A methionine sits in the middle of this site, a flexible, greasy side chain on a strand, with acidic residues close by on the same face. A binder here has to satisfy both characters at once: cover the grease and answer the negative charge. The target is a DUF5335 family protein from Alteromonadaceae, and the binder is a nanobody.

Target sequence: MTTHKIEKKHWQDYFDGLSKQFSGRRIEIEVDSLQIGSQVVAKSILLTGIMFDSKDNSLEIITPDLVHTIKDPDSIYVDVDNGILKHIAIKSDETGGEQIIKFIPPLSLTFIK

Starting nanobody: DVQLQASGGGSVQAGGSLRLSCVASQNIFSSNYPGWYRQVPGSQRERVALIYKDRIIYAGSVEGRFTISRDNAKNSIYLQMNNLKPEDSAVYYCRANYGGIYWGQGTQVTVSS

Modelled complex:
Amino acid sequence: MTTHKIEKKHWQDYFDGLSKQFSGRRIEIEVDSLQIGSQVVAKSILLTGIMFDSKDNSLEIITPDLVHTIKDPDSIYVDVDNGILKHIAIKSDETGGEQIIKFIPPLSLTFIK
Amino acid sequence: DVQLQASGGGSVQAGGSLRLSCVASQNIFSSNYPGWYRQVPGSQRERVALIYKDRIIYAGSVEGRFTISRDNAKNSIYLQMNNLKPEDSAVYYCRANYGGIYWGQGTQVTVSS
């Protein structure tokens, strides 16, 4: 299991490419903070897009029902093992918290040239 | 009350084209994340094309072949589908947000080899 940091200059292209690869994929969103501990805030929701908006400095998790916005992320890590993406961890220094997007099931990545 | 009417489906041979239309009863496509989704029986509904902010997200399987567009003066979104393949056969749904989530009734697309 290998966690990799994605450099901010690559966030937009990474998530644009990722959004082309999933079809009918469900996710779980967990929020971790010192104040409330670990809480699952979305359980098995349909993912229809992930994008980084450089104008708003926000990561947008798009579902048919709503858009979950993560404002001002400081670092983003992905857990990829043998081409299989298990989760994305988004850290925010402002809140001292972390949000984890888990793929259900883990997503097999196809290389996009 | 908001209503979405999807149309333009039908039967076509592989390699052919169809243009789907979705007309809303009021101006709801200008400020939300409208999209086209498709569903084959027994499968989850999957995103085909989505407009969010100044960006468009396509499923990788349709990129270069399908084009979503929006005409706010006509309260409409469209999906131009070119070079259709048998795997594109599905019920196609339009979706919008306007104080709630609204789905069209769907329009069947059938592509024969």

The methionine is the target's M51. Its acidic neighbors include D53, D56 and E60, its greasy ones I62 and V67, and a helix carrying D16 and K20 borders the site. In the starting nanobody, CDR2 does much of the work: Y52 covers M51 and I62, K53 pairs with the three acids, and R55 pairs with D16. CDR1 and CDR3 reach toward the target's 62–67 stretch, and framework residues such as R47 hold the edge near T48. Keep in mind that the structures and the binding outcomes here are all computed; none has been measured at the bench.

Round 1 tests Y33→V/Y58→L, in CDR1 and CDR2. The double mutant is set against the parent sequence, and its predicted binding is found to be superior. Y33 packs on the target's I62, L66 and V67 and hydrogen-bonds to the backbone of T63 and L66; V33 keeps only light contact with I62 and V67. Position 58 has little contact before or after. R47 gains a hydrogen bond to the backbone of F22, but other framework contacts disappear, so the contact list doesn't explain the gain. Both mutations carry forward.

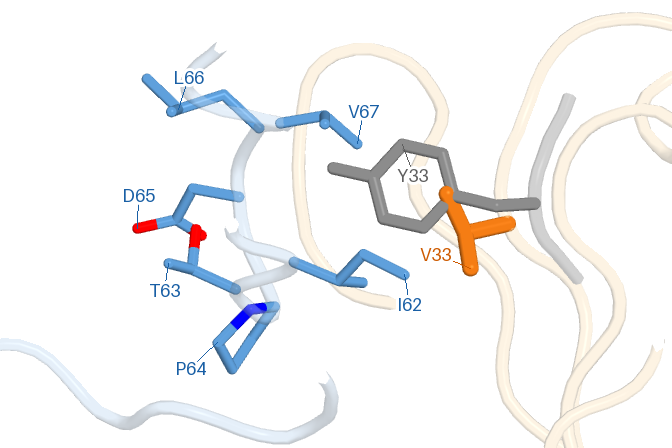
Close-up of Y33→V near the target's I62, T63, P64, D65, L66 and V67, with the old side chain gray, the new one orange and the target blue. In every panel, a dashed line is a polar contact in that particular model; the text counts only contacts that most of the models share.

Round 2 tests Y52→R/N97→V, in CDR2 and CDR3. Re: this pair on the binder, it is predicted to bind the target far more loosely. In the parent sequence, Y52 packs on M51, E60, I62 and V67 and hydrogen-bonds to E60, while N97 hydrogen-bonds to the backbone of D65. The model finds no placement of the variant it can trust, so there are no new contacts to read. The parent sequence stays.

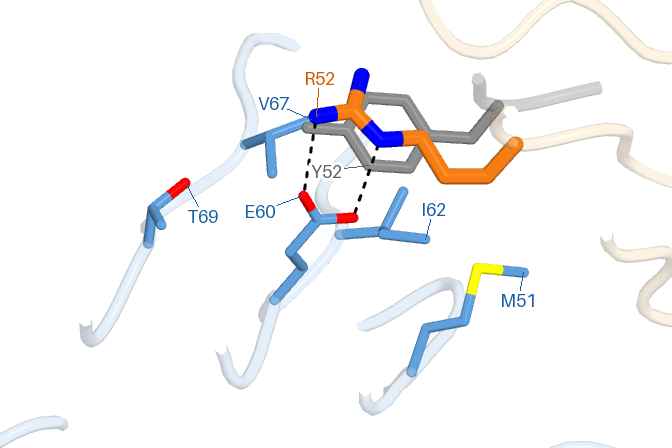
Close-up of Y52→R near the target's M51, E60, I62, V67 and T69.

Round 3 tests Y52→F/K53→R/N97→R. Predicted outcome for this entry: a large loss of affinity. F52 keeps the aromatic ring but has no hydroxyl to hydrogen-bond with E60, which may be part of the cost. K53→R keeps the positive charge that faces D53, D56 and E60, and N97→R replaces a small polar residue with a long charged one. The predicted pose is unreliable, and three changes at once leave the blame unassigned. The parent sequence stays.

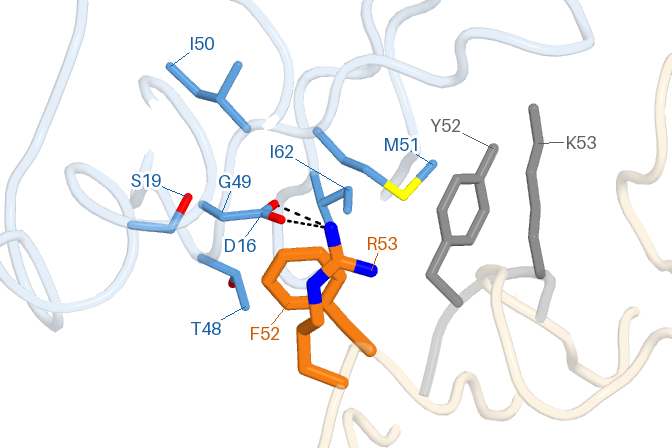
Close-up of Y52→F and K53→R near the target's D16, S19, T48, G49, I50, M51 and I62.

Round 4 tests K53→H/R95→L, in CDR2 and CDR3. The pair appears strongly detrimental to predicted binding. K53 forms salt bridges with D53, D56 and E60; R95 packs on P64 and hydrogen-bonds to its backbone. Histidine is mostly neutral at physiological pH and leucine is always so, which suggests that the binder loses positive charge beside an acidic surface. Again the model commits to no pose, and the two effects can't be separated. The parent sequence stays.

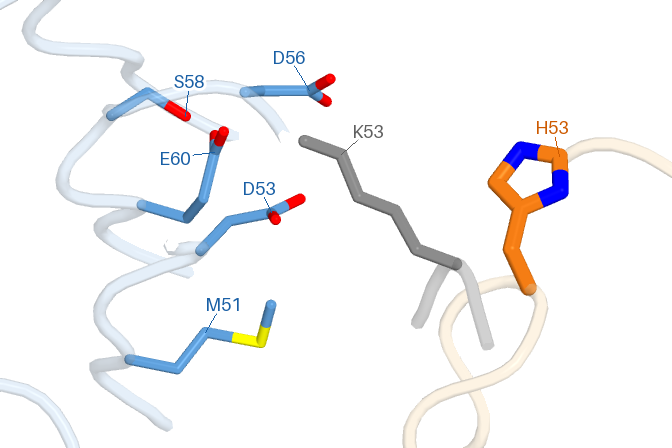
Close-up of K53→H, laid onto the earlier design's pose, near the target's M51, D53, D56, S58 and E60.

Round 5 tests Y52→M/K53→N/N97→I. Set against the parent sequence, the triple mutant is found to be far inferior in predicted binding. Methionine can still offer grease to M51 and I62, but it can't replace the tyrosine's hydrogen bond to E60, and asparagine has no charge to offer the three acids. Those losses plausibly contribute. I97 replaces the residue that hydrogen-bonds to D65's backbone, but with no dependable pose its own effect stays unknown. The parent sequence stays.

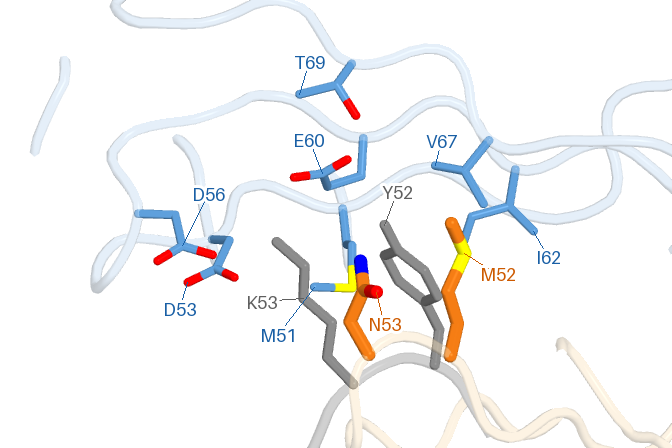
Close-up of Y52→M and K53→N, laid onto the earlier design's pose, near the target's M51, D53, D56, E60, I62, V67 and T69.

Round 6 returns to Y52→R/N97→V and adds I101→R, also in CDR3. Re: this triple on the binder, it is predicted to bind the target more tightly. R52 still packs on M51 and I62, and it swaps the tyrosine's hydrogen bond to E60 for a salt bridge. V97 packs on P64, D65 and L66. Compared with round 2, the only addition is I101→R, so that mutation makes the difference in this setting; yet R101 holds no lasting contact with the target, and the contacts don't say how it helps. All three mutations carry forward.

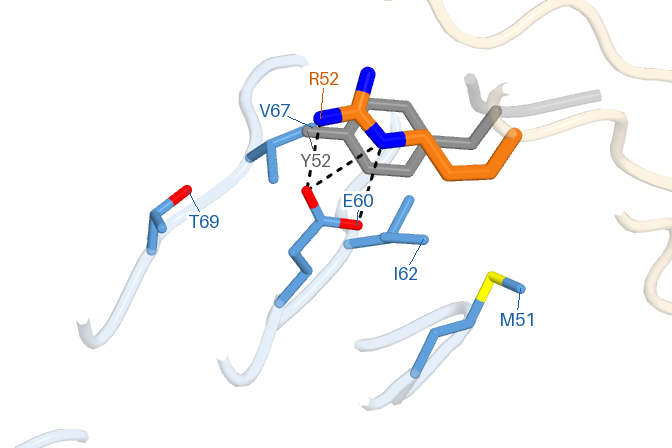
Close-up of Y52→R near the target's M51, E60, I62, V67 and T69.

Round 7 tests L50→F/Y98→S, in CDR2 and CDR3. Predicted outcome for this entry: a large gain of affinity. L50 packs only on T48, whereas F50 reaches T48, G49, M51 and I62. Y98 only grazes D65, and S98 has no stable contact. Nearby, V33 now packs on I62, and Y37 packs on L46 and hydrogen-bonds to T48. The larger aromatic surface at position 50 is a likely contributor, although the pair was never split. Both mutations carry forward.

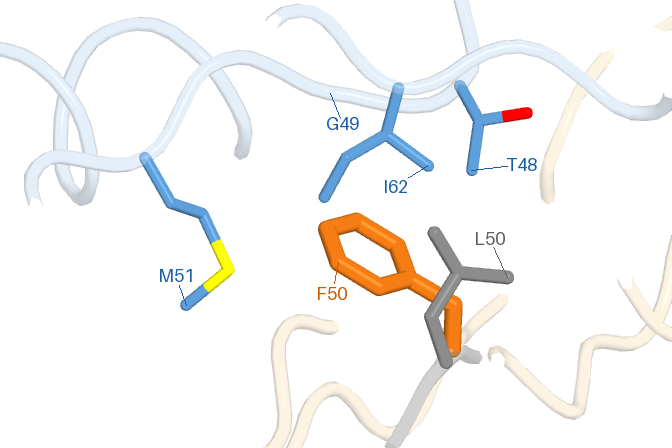
Close-up of L50→F near the target's T48, G49, M51 and I62.

Round 8 tests R52→P/L58→F/R95→N. The triple appears strongly detrimental to predicted binding. In the parent sequence, R52 packs on M51 and I62 and pairs with E60, while R95 packs on P64 and pairs with D65. Proline and asparagine carry no charge, so both salt bridges lose their positive partner, a reasonable suspect. L58 has only slight contact with K20, and the effect of F58 can't be judged without a credible pose. The parent sequence stays.

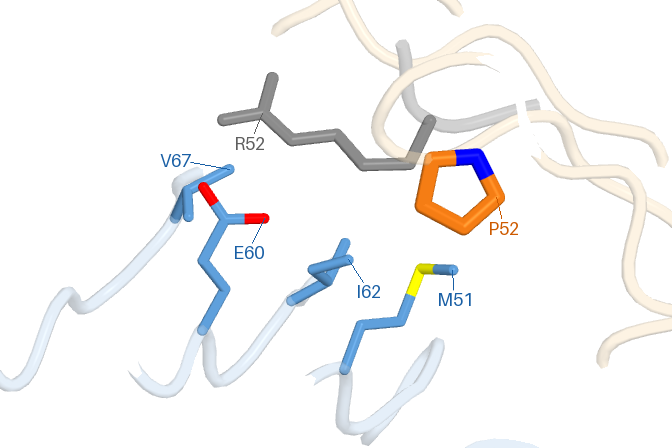
Close-up of R52→P, laid onto the earlier design's pose, near the target's M51, E60, I62 and V67.

Round 9 tests R55→D/I57→V, both in CDR2. Set against the parent sequence, the double mutant is found to be far inferior in predicted binding. R55 is a busy residue: it pairs with D16, hydrogen-bonds to Q12 and to the backbone of F52, and packs on Q12 and M51. Aspartate puts a negative charge where D16 is already negative, so repulsion is a likely factor. I57→V only trims a side chain that packs on D16, S19 and K20. No firm pose emerges, and the parent sequence stays.

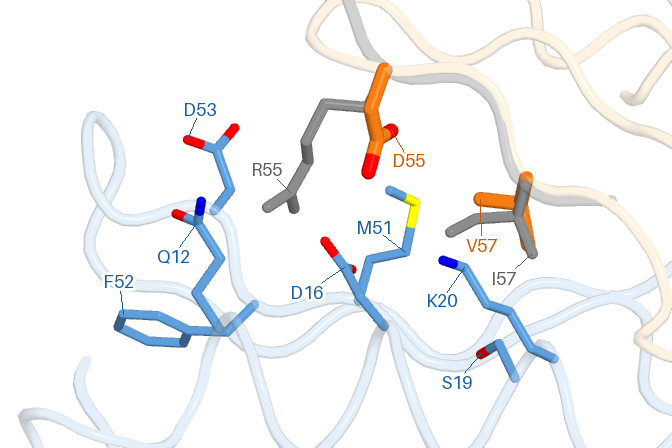
Close-up of R55→D and I57→V, laid onto the earlier design's pose, near the target's Q12, D16, S19, K20, M51, F52 and D53.

Round 10 tests I57→Y/G100→Y, in CDR2 and CDR3. Re: this pair on the binder, it is predicted to bind the target more loosely, a plain loss and not a large one. Y57 gains a hydrogen bond to D16 and packs on M51, but gives up the isoleucine's packing on S19 and K20. Position 100 merely brushes D65 either way. Elsewhere, R47 loses hydrogen bonds to F22 and S23, and F50 no longer packs on M51. The new tyrosine contacts perhaps don't repay those losses. The parent sequence stays.

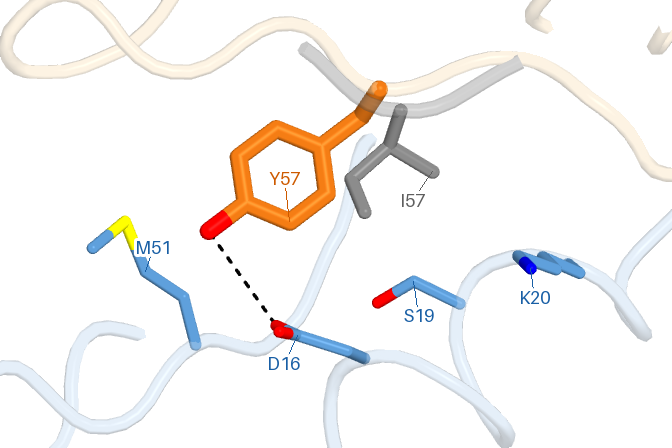
Close-up of I57→Y near the target's D16, S19, K20 and M51.

Round 11 tests V33→Y/V97→R/R101→G. Predicted outcome for this entry: a large loss of affinity. Counting contacts would mislead here. Y33 hydrogen-bonds to E60 and packs on E60, I62 and V67, and R52 adds a salt bridge with D53. Against that, R97 trades packing on D65 and L66 for packing on L66 and V67, R52 leaves I62, and R47 loses its hydrogen bonds to F22 and S23. The contacts don't settle why the balance is so poor. The parent sequence stays.

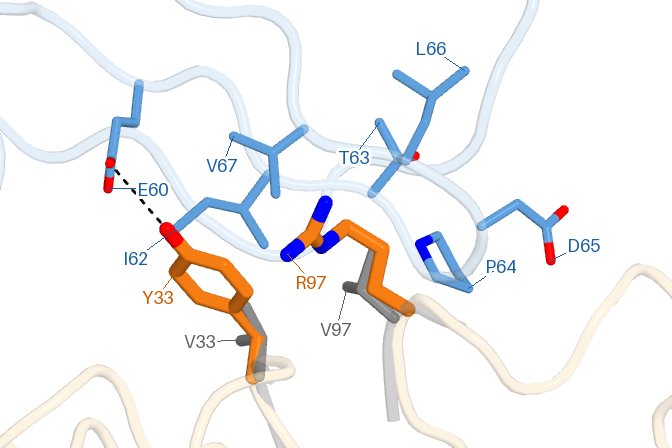
Close-up of V97→R and V33→Y near the target's E60, I62, T63, P64, D65, L66 and V67.

Round 12 tests V33→P/R55→L/V97→Y, one mutation in each CDR. The triple appears strongly detrimental to predicted binding. Leucine at 55 can't form the salt bridge with D16 or the hydrogen bonds to Q12 and the backbone of F52, which probably hurts. V33 packs on I62 and V97 on D65 and L66, but what P33 and Y97 do instead is unknown, because the modelled complex is not dependable. The parent sequence stays.

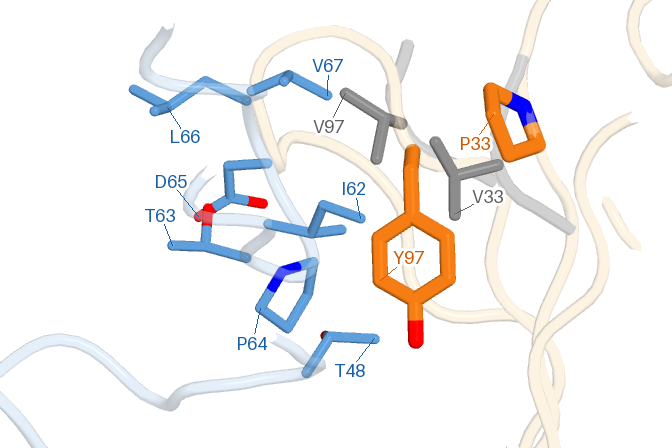
Close-up of V97→Y and V33→P, laid onto the earlier design's pose, near the target's T48, I62, T63, P64, D65, L66 and V67.

Round 13 tests K53→L/R95→N. Set against the parent sequence, the double mutant is found to be far inferior in predicted binding. K53 pairs with D53, D56 and E60, and R95 pairs with D65 and packs on P64. Both replacements are neutral, so the likely reason is lost charge pairing against an acidic surface. The model offers no trustworthy pose, and neither mutation is tested alone. The parent sequence stays.

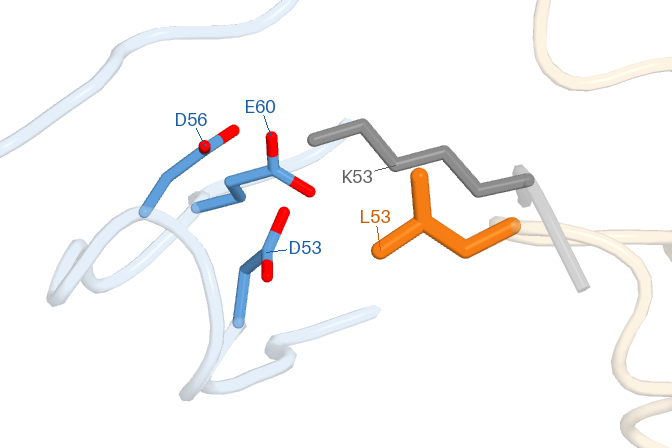
Close-up of K53→L, laid onto the earlier design's pose, near the target's D53, D56 and E60.

Round 14 tests F50→L/R52→F, neighbors in CDR2. Re: this pair on the binder, it is predicted to bind the target far more loosely. L50 shrinks back to packing on T48 alone. F52 packs on M51, E60, I62 and V67, but can't form the arginine's salt bridge with E60. The whole pose shifts, and Y37 and R55 lose contacts too. Moving the aromatic ring from 50 to 52 evidently doesn't preserve the predicted interface. The parent sequence stays.

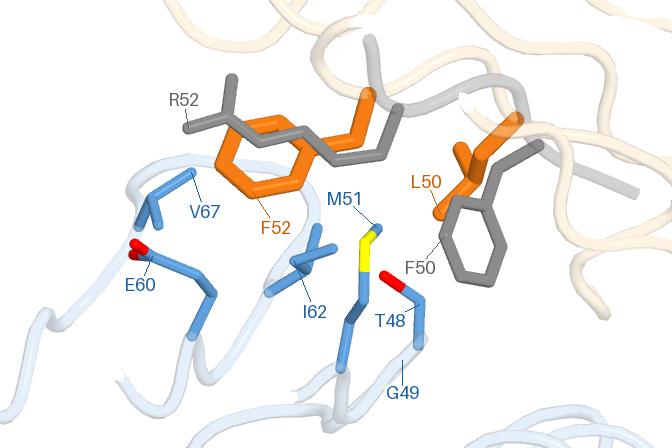
Close-up of R52→F and F50→L near the target's T48, G49, M51, E60, I62 and V67.

Round 15 tests F50→Q/K53→T. Predicted outcome for this entry: a large loss of affinity. F50 packs on T48, G49, M51 and I62, and glutamine is a polar substitute for that greasy ring. Threonine, being neutral, can't pair with D53, D56 and E60. Either loss could matter, and the pose is too uncertain to apportion them. The parent sequence stays.

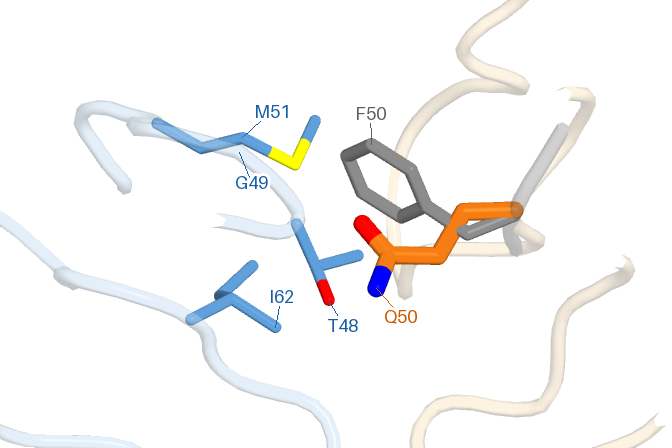
Close-up of F50→Q, laid onto the earlier design's pose, near the target's T48, G49, M51 and I62.

Round 16 tests I57→D/V97→P, in CDR2 and CDR3. The pair appears strongly detrimental to predicted binding. I57 packs on D16, S19 and K20, and aspartate brings a negative charge close to D16, a plausible source of repulsion. V97 packs on D65 and L66; how proline sits there can't be read from an unreliable pose. The parent sequence stays.

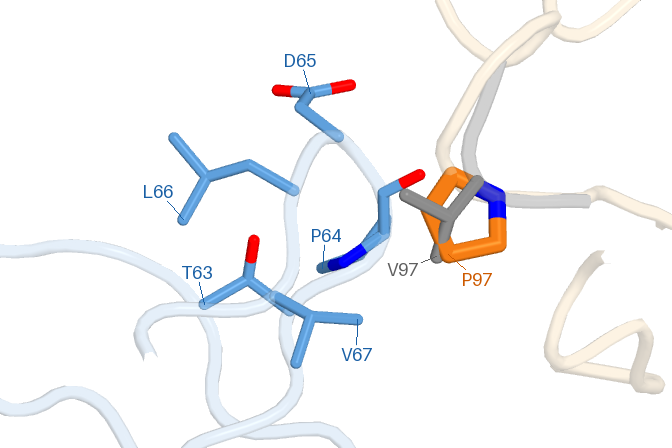
Close-up of V97→P, laid onto the earlier design's pose, near the target's T63, P64, D65, L66 and V67.

The overall best is therefore the design from round 7, predicted to bind far better than the starting nanobody, with a confidently modelled interface.

Final design: DVQLQASGGGSVQAGGSLRLSCVASQNIFSSNVPGWYRQVPGSQRERVAFIRKDRIILAGSVEGRFTISRDNAKNSIYLQMNNLKPEDSAVYYCRAVSGGRYWGQGTQVTVSS

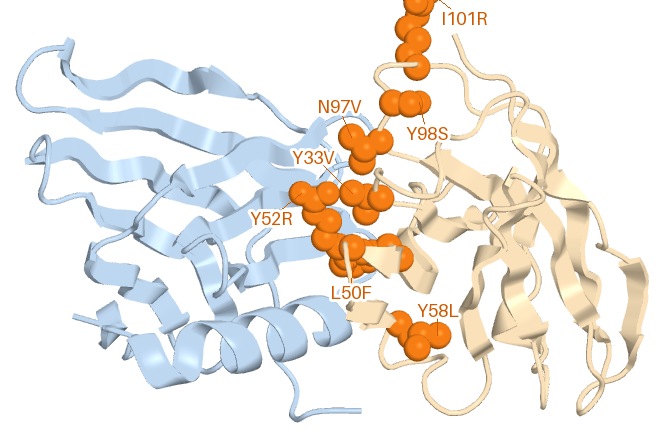
The whole final complex, with the target pale blue, the binder pale orange and the side chains that differ from the start shown as orange spheres.

What does this target want from a binder? The predictions favor a CDR2 that mixes grease with positive charge. Position 50 wants a broad aromatic: phenylalanine covers M51 and its neighbors, and variants with leucine or glutamine there fare worse. Position 52 does best as arginine, packing on M51 and I62 while pairing with E60, though that arginine succeeds only in the company of R101. Keep lysine at 53, facing D53, D56 and E60. Every replacement tried there fails, even arginine, so charge alone may not be enough, but each came with other mutations. Keep arginine at 55 for D16 and at 95 for D65 and P64. At 57, isoleucine is the safest choice seen.

Valine is favored at 33 and 97, with less certainty about why: bulkier residues and proline fare poorly at both, always in combination. Around this core, framework residues hold the rim, with R47 near T48 and E63 paired with K20. Avoid negative charge near D16 and neutral swaps opposite the acidic cluster. Above all, don't judge a mutation by its contact count: round 1 loses contacts and is predicted to improve, while round 11 gains several and is predicted to fail.